A nanobody that binds this site on a DNA-binding protein from Bacillales has to solve a mixed chemical problem. It must cover nonpolar side chains displayed on helices while accommodating the polar side chains and exposed loop backbone between them, which are costly to bury without hydrogen-bond partners.

Target sequence: MQRTVITPPEAAEFLGIHKETVYIMCRTNRLPHFRVGKKIYFRVDSLNEWINKQINESVQPINEEEA

Starting nanobody: EVQLVESGGGLVQPGGSLRLSCTASGMISDVLAMGWYRQAPGNQRELAATIISSGRTIYADSVKGRFTISRDKNTVYLQMNSLKPEDTAVYYCHLLRLDYSALTVNYWGQGTQVTVSS

Folding the sequences together gives this model.
């Protein structure tokens, strides 16, 4: 059975980042998510699309080549 | 701040192989992806391969089966086999991370030339 919906700890593992960052991104509306009541969830396909968008938007060093 | 140090480019005959390396120094946590983009003269920069910090890989269709990306901590490698003239480009190491405010930040290497020609 394919799992298409995951929790914030699972999303953090999926993305390879800290859980705290996932919650910050949801609070600031920077990561695609949805809510059922007070609980936050993610569609895996939406996370993959978000990642692809970030990677595609990285094709041009618009501002700086380093921070 | 992050700096990327690339190596491994050069001139190779069609059908040949090259291995690119890129090491990130001054690494900050929450690295989302490391990878390689390429740009041929007169074209837009395009993704060649990237590896997400979870271990998943993404390849351009034009390189699937020929290129292999891998990562060991702060170093990303691109093994390029069965090289074709159309692979000729400047290859840029790329690192995508999230800063303290969870904003995406991109870092780029200076680029290394890969030339596939007889």
């Amino acid at each position: 059975m394919q799992r298409t919906v995951i929790t914030p700890p699972e999303a953090a593992e999926f993305l390879g980042i800290h859980k705290e960052t996932v919650y910050i991104m949801c609070r600031t509306n920077r990561l695609p998510h949805f809510r059922v009541g007070k609980k936050i969830y993610f569609r895996v396909d939406s996370l993959n699309e978000w990642i692809n968008k970030q990677i595609n938007e990285s094709v041009q060093p618009i501002n700086e080549e380093e921070a | 701040e992050v700096q990327l140090v690339e190596s491994g480019g050069g001139l190779v005959q069609p059908g040949g192989s090259l291995r690119l390396s890129c090491t990130a120094s001054g690494m900050i946590s929450d690295v989302l992806a490391m990878g390689w983009y390429r740009q041929a003269p007169g074209n837009q920069r395009e993704l060649a391969a990237t590896i997400i910090s979870s271990g998943r890989t993404i390849y351009a269709d034009s390189v699937k089966g020929r290129f292999t990306i891998s990562r060991d901590k702060n170093t990303v490698y691109l093994q390029m086999n069965s090289l074709k003239p159309e692979d000729t480009a400047v290859y840029y190491c790329h690192l995508l991370r999230l800063d303290y405010s969870a904003l995406t930040v991109n870092y780029w290497g200076q680029g290394t030339q890969v030339t596939v020609s007889s």

Structures and outcomes were computed rather than measured, with each effect judged by comparing predicted interfaces. Numbering runs sequentially along each chain and follows no antibody scheme.

In the starting model, the binder's CDR1 lay along target L15, I17, H18 and T21, and CDR2 met target F14, G16, N48, I51 and I55. CDR3 reached from target I24, M25 and R30 to Q54 and S58, while framework residues touched target I55, S58 and V59. Each variant was compared with its parent, the best design up to that point.

## Variant 1: D30N

The CDR1 edit D30N scored level with the parent and was not kept. Like aspartate, asparagine rested against target I17, H18 and T21 and hydrogen-bonded to T21 and the H18 backbone. It gave up the negative charge and the bond to the H18 side chain, which suggested that neither was essential here.

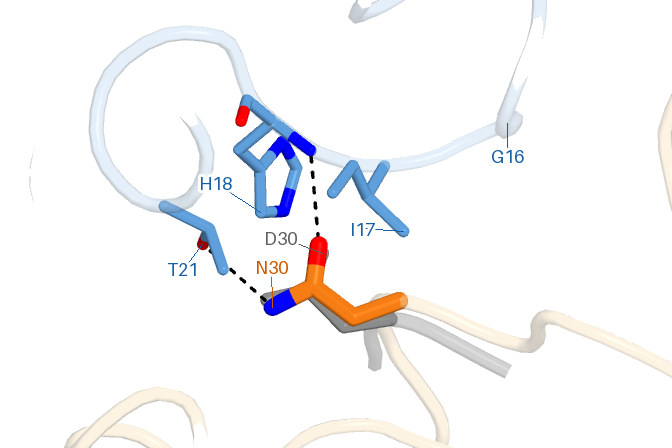
D30N near target G16, I17, H18 and T21, with the old side chain gray, the new one orange and target residues blue. Dashes in these pictures mark polar contacts in a single prediction; the description keeps to bonds found in a majority of the models.

## Variant 2: L96S

Predicted binding was weaker with L96S, in CDR3. Leucine had lain against Q54 on a target helix, whereas the serine variant could not be placed reliably on the target. A small polar side chain probably could not replace the nonpolar cover that leucine provided.

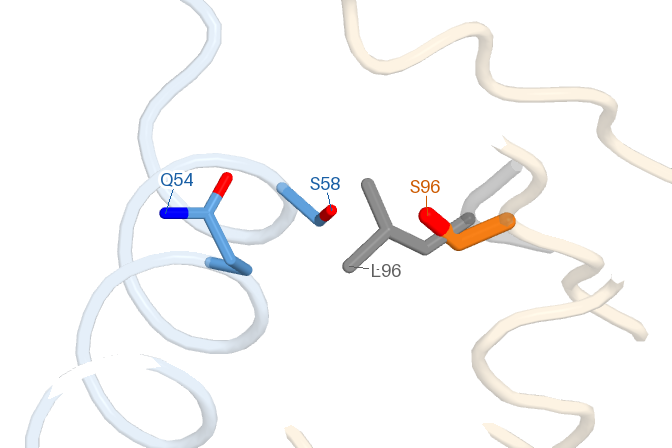
L96S beside target Q54 and S58.

## Variant 3: S29T

S29T, in CDR1, had a neutral predicted effect, so serine stayed. Serine had only grazed target H18, and threonine made no persistent contact with the target. The added methyl group apparently found nothing useful to do.

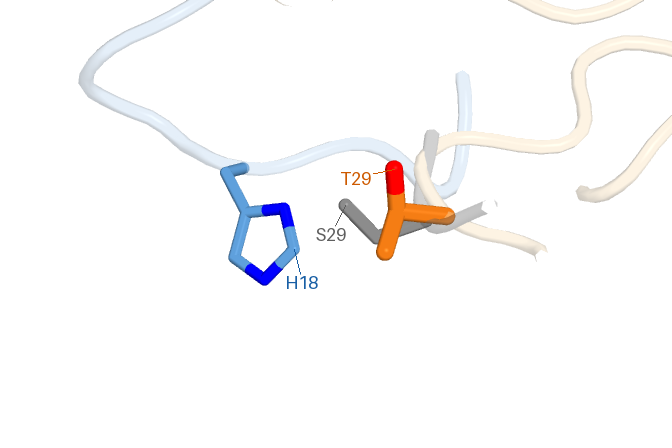
S29T with target H18.

## Variant 4: D30V

D30V scored below the parent. Aspartate had contacted target I17 and hydrogen-bonded to H18 and T21, but with valine no dependable model of the complex emerged. Since asparagine had been tolerated, the likely fault was valine's branched shape or its inability to form side-chain hydrogen bonds, rather than the missing charge.

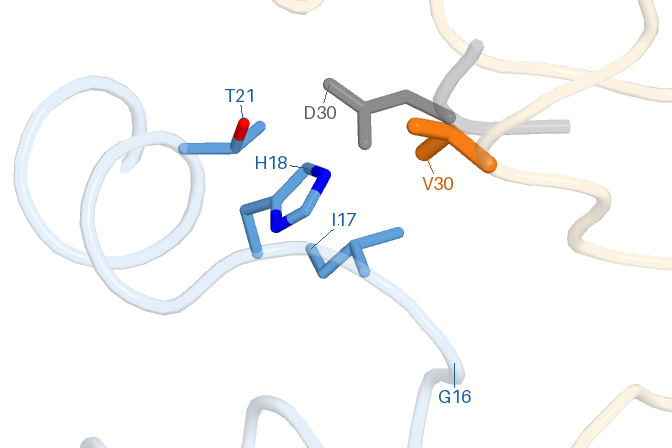
D30V among target G16, I17, H18 and T21.

## Variant 5: V31A

The CDR1 edit V31A was predicted to diminish binding. Valine had only brushed target G16, and the alanine variant's placement was uncertain, so contacts did not explain the loss. Valine may have supported the shape of its own loop.

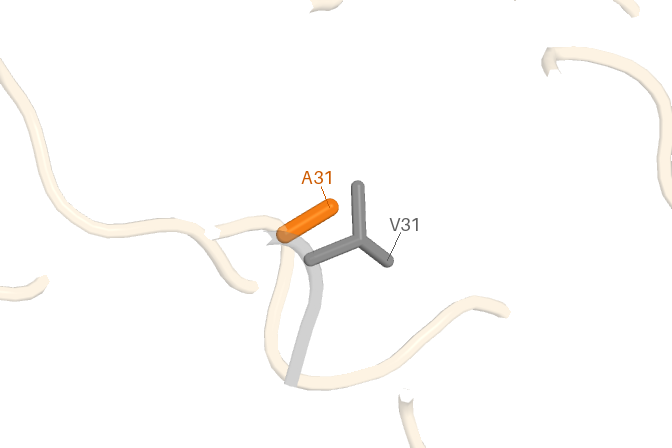
V31A, with no target residue close enough to be drawn.

## Variant 6: S29D

S29D scored above the parent and was carried forward. Where serine had scarcely reached target H18, aspartate formed a hydrogen bond to it. A carboxylate is a good acceptor for a histidine ring NH, which may explain why it helped where the exchange of one hydroxyl side chain for another had not.

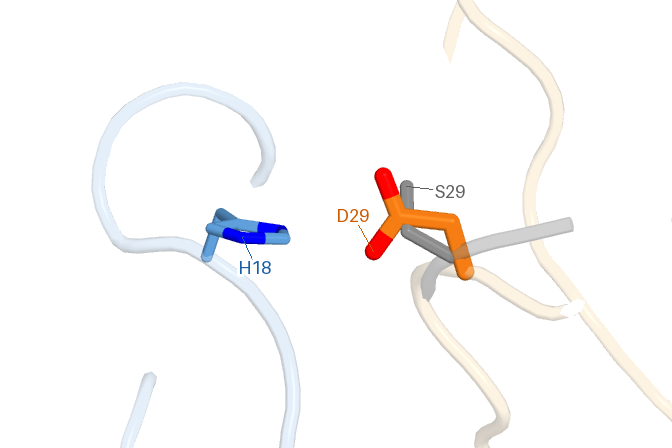
S29D beside target H18.

## Variant 7: A102L

The predicted effect of A102L, in CDR3, was negative. Leucine kept alanine's contacts with target I24 and M25, and its backbone gained a hydrogen bond to target R30. In CDR1, however, binder D29 lost its bond to target H18, and binder D30 lost both its packing against H18 and its bond to that residue's backbone. The extra bulk seemed to have shifted the binder at another loop's expense.

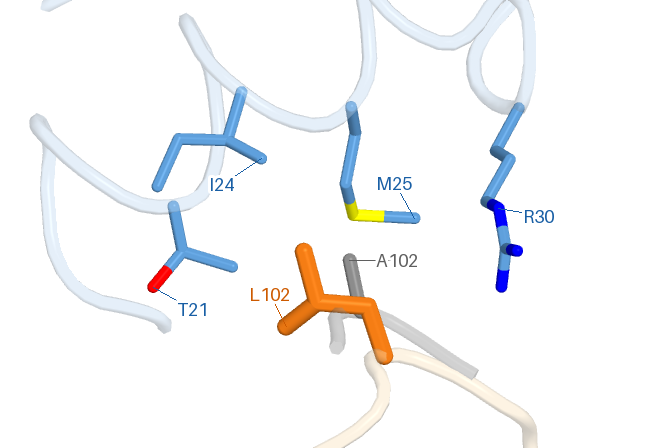
A102L with target T21, I24, M25 and R30.

## Variant 8: D30Q

With D30Q, predicted binding was much stronger, and the parent became S29D+D30Q. Glutamine had the same partners as aspartate in the previous parent, lying against target I17, H18 and T21 and hydrogen-bonding to T21 and the H18 backbone.

The differences lay elsewhere. Binder D29 and Y100 now packed against target H18, and binder A33 against target I55, while binder L98 left target T21 and binder L103 left target R30. Glutamine's extra methylene may have preserved the local hydrogen bonds while letting the binder settle into a better position, although the contacts alone did not account for so large a gain.

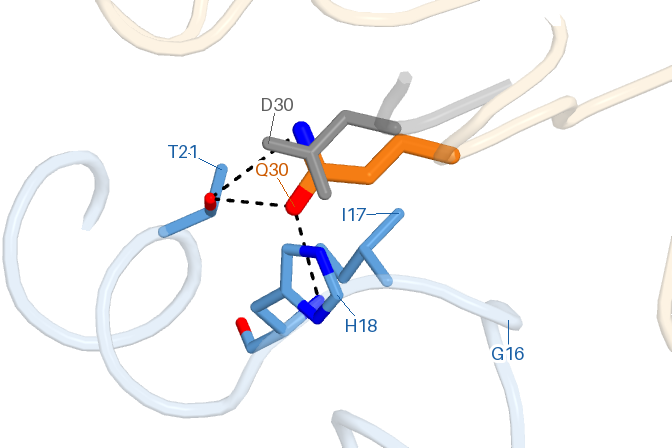
D30Q near target G16, I17, H18 and T21.

## Variant 9: A33L

A33L, in CDR1, scored far below the parent. Both side chains touched target I55, but with leucine, binder Y100 parted from target H18. Binder L98, L103 and W108 regained contacts with target T21, R30 and S58, respectively. This partly reversed the rearrangement seen with D30Q, suggesting that leucine acted as a wedge where there was room only for a small side chain.

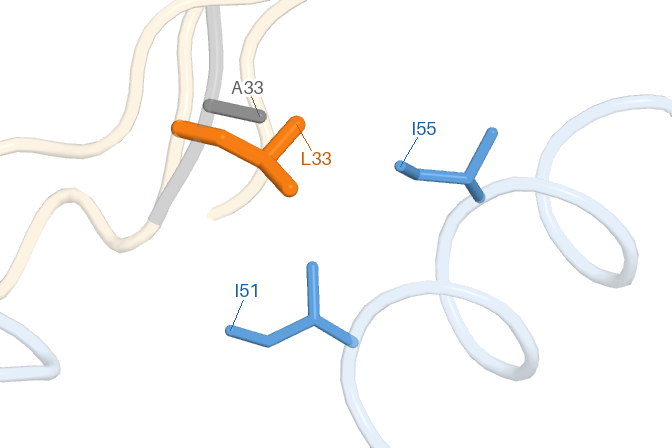
A33L beside target I51 and I55.

## Variant 10: S53G

In CDR2, S53G was predicted to diminish binding. Serine had rested on target L15 and hydrogen-bonded to its backbone, whereas glycine only skimmed target F14 and L15. Losing these interactions probably caused the decline, and glycine may also have loosened the loop.

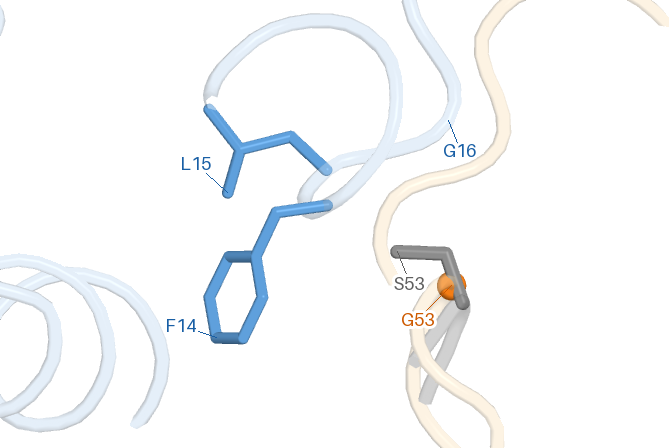
S53G with target F14, L15 and G16.

## Variant 11: Q30N

Q30N gave weaker predicted binding, so glutamine was retained. Asparagine kept the hydrogen bonds to target T21 and the H18 backbone, along with the I17 contact, but no longer packed against H18 or T21. Binder S54 also lost target F14, and the older contacts of binder L98 and L103 returned. Because both side chains end in an amide, and asparagine had earlier matched aspartate, the comparison pointed to length as glutamine's advantage.

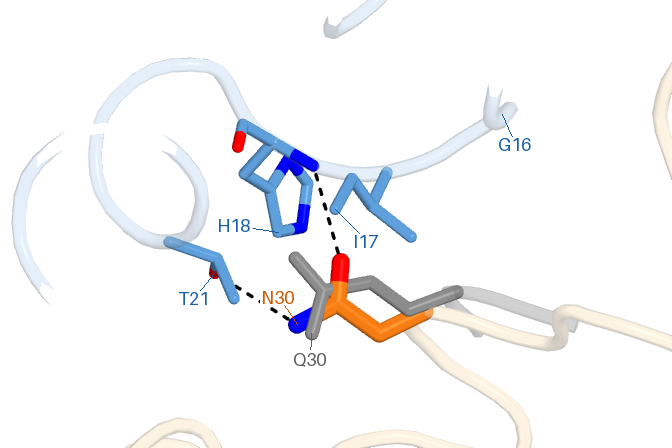
Q30N among target G16, I17, H18 and T21.

## Variant 12: A102L

A102L, this time made in S29D+D30Q, scored below the parent. Leucine kept target I24 and the backbone hydrogen bond to target R30, but exchanged M25 for T21. Binder D29 and Y100 both stopped packing against target H18. In both backgrounds, then, enlarging this alanine disturbed contacts at H18, consistent with a tight fit against the target helix.

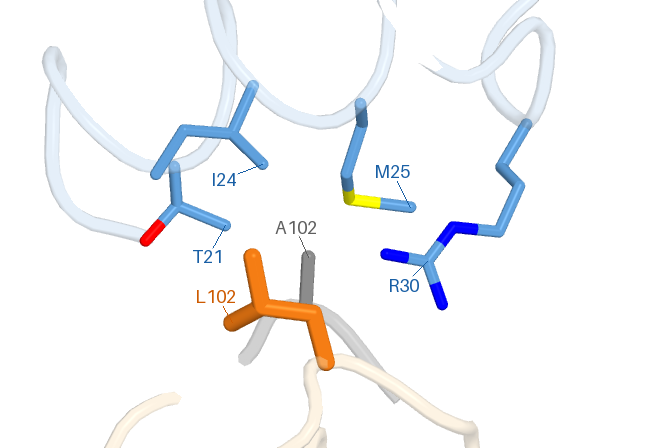
A102L near target T21, I24, M25 and R30.

## Variant 13: S101W

The CDR3 edit S101W had a negative predicted effect. Serine and tryptophan both hydrogen-bonded to target R30 through the binder backbone, so the contacts offered no explanation. Possibly the large ring, with no target surface to cover, was a burden on the loop.

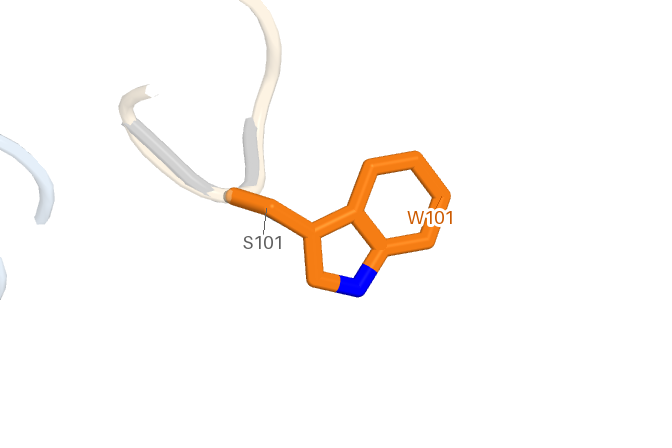
S101W, with no target residue near enough to be shown.

## Variant 14: S53W

S53W was predicted to boost binding and joined S29D+D30Q in the parent. Tryptophan traded serine's hydrogen bond to the target L15 backbone for one to the E13 backbone, and extended the packing from L15 to G16. An indole offers both an NH donor and a broad face, which may have suited the backbone left accessible by the target's glycine.

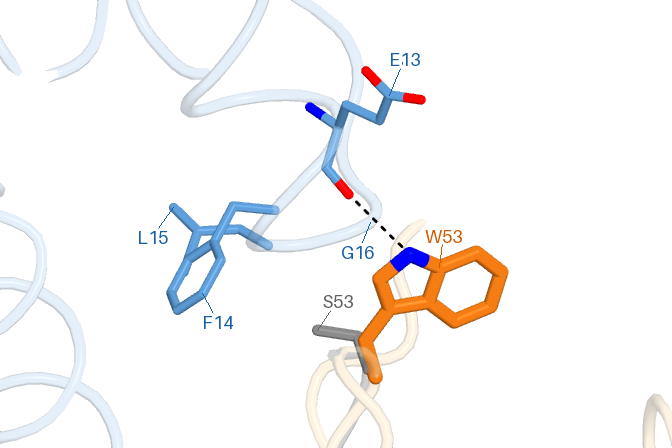
S53W beside target E13, F14, L15 and G16.

## Variant 15: S101F

Predicted binding weakened with S101F. The backbone hydrogen bond to target R30 persisted, and the ring found no target partner. Binder L47 gained contact with target I55, and binder H94 packed against and hydrogen-bonded to target S58, so the contacts did not explain the decline. Together with S101W, the result suggested that this position disfavored large aromatic side chains.

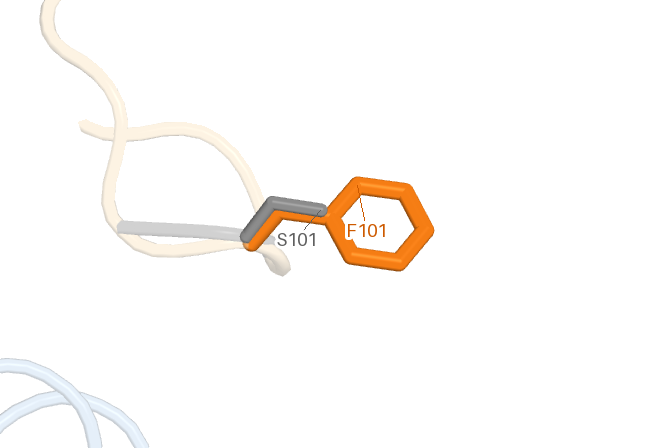
S101F, with no target residue within drawing range.

## Variant 16: W53R

W53R scored below the parent, and tryptophan stayed. Arginine still lay against target L15 and G16 but lacked the hydrogen bond to the E13 backbone. Glycine had likewise lacked a bond to the target backbone, so such a bond probably mattered here. Arginine's flexibility and charge may have added to the cost.

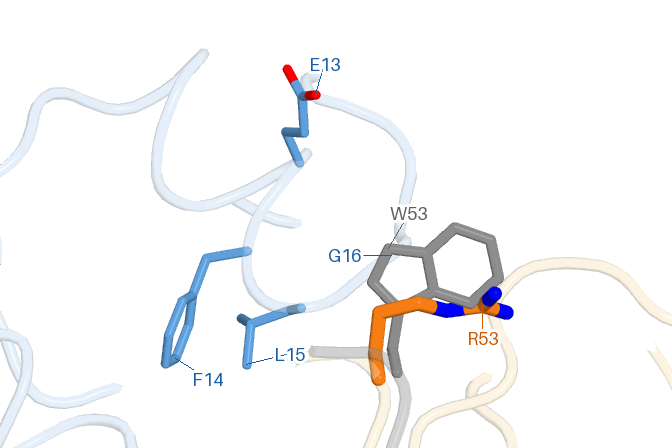
W53R with target E13, F14, L15 and G16.

## The design and its interface

The best design was S29D+D30Q+S53W, which scored far above the starting nanobody and had a confidently predicted interface.

Final sequence: EVQLVESGGGLVQPGGSLRLSCTASGMIDQVLAMGWYRQAPGNQRELAATIIWSGRTIYADSVKGRFTISRDKNTVYLQMNSLKPEDTAVYYCHLLRLDYSALTVNYWGQGTQVTVSS

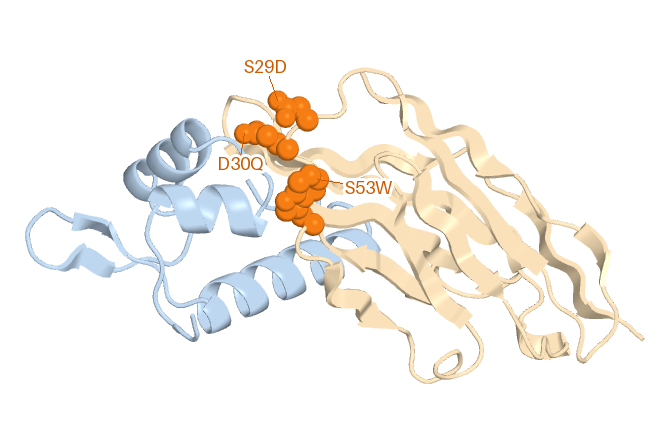
The whole final complex, with the target pale blue, the binder pale orange and side chains that differ from the start as orange spheres.

The predictions favored a binder closely fitted to the target segment from E13 to T21, especially H18. That meant an acceptor such as aspartate at binder position 29, glutamine's long polar side chain at 30, and binder Y100 against target H18. At binder position 53 they favored tryptophan, which combined broad packing with a hydrogen bond to the target backbone.

Nonpolar contacts carried much of the remaining modelled interface. Binder L32, A33, I52 and L96 met target W50, I55, I51 and Q54, respectively, while binder L98 and A102 together covered target I17, I24 and M25. Binder Y37, R56 and N106 added hydrogen bonds, although no variant tested them.

The predictions favored keeping the binder's alanines at 33 and 102, valine at 31, leucine at 96 and serine at 101. They disfavored shorter or nonpolar side chains at 30, glycine or arginine at 53, trimming at 31 or 96, and aromatic rings at 101. Added bulk at the closely fitted alanines was also unfavorable, above all at 33, where new contacts elsewhere came with a large loss in predicted binding.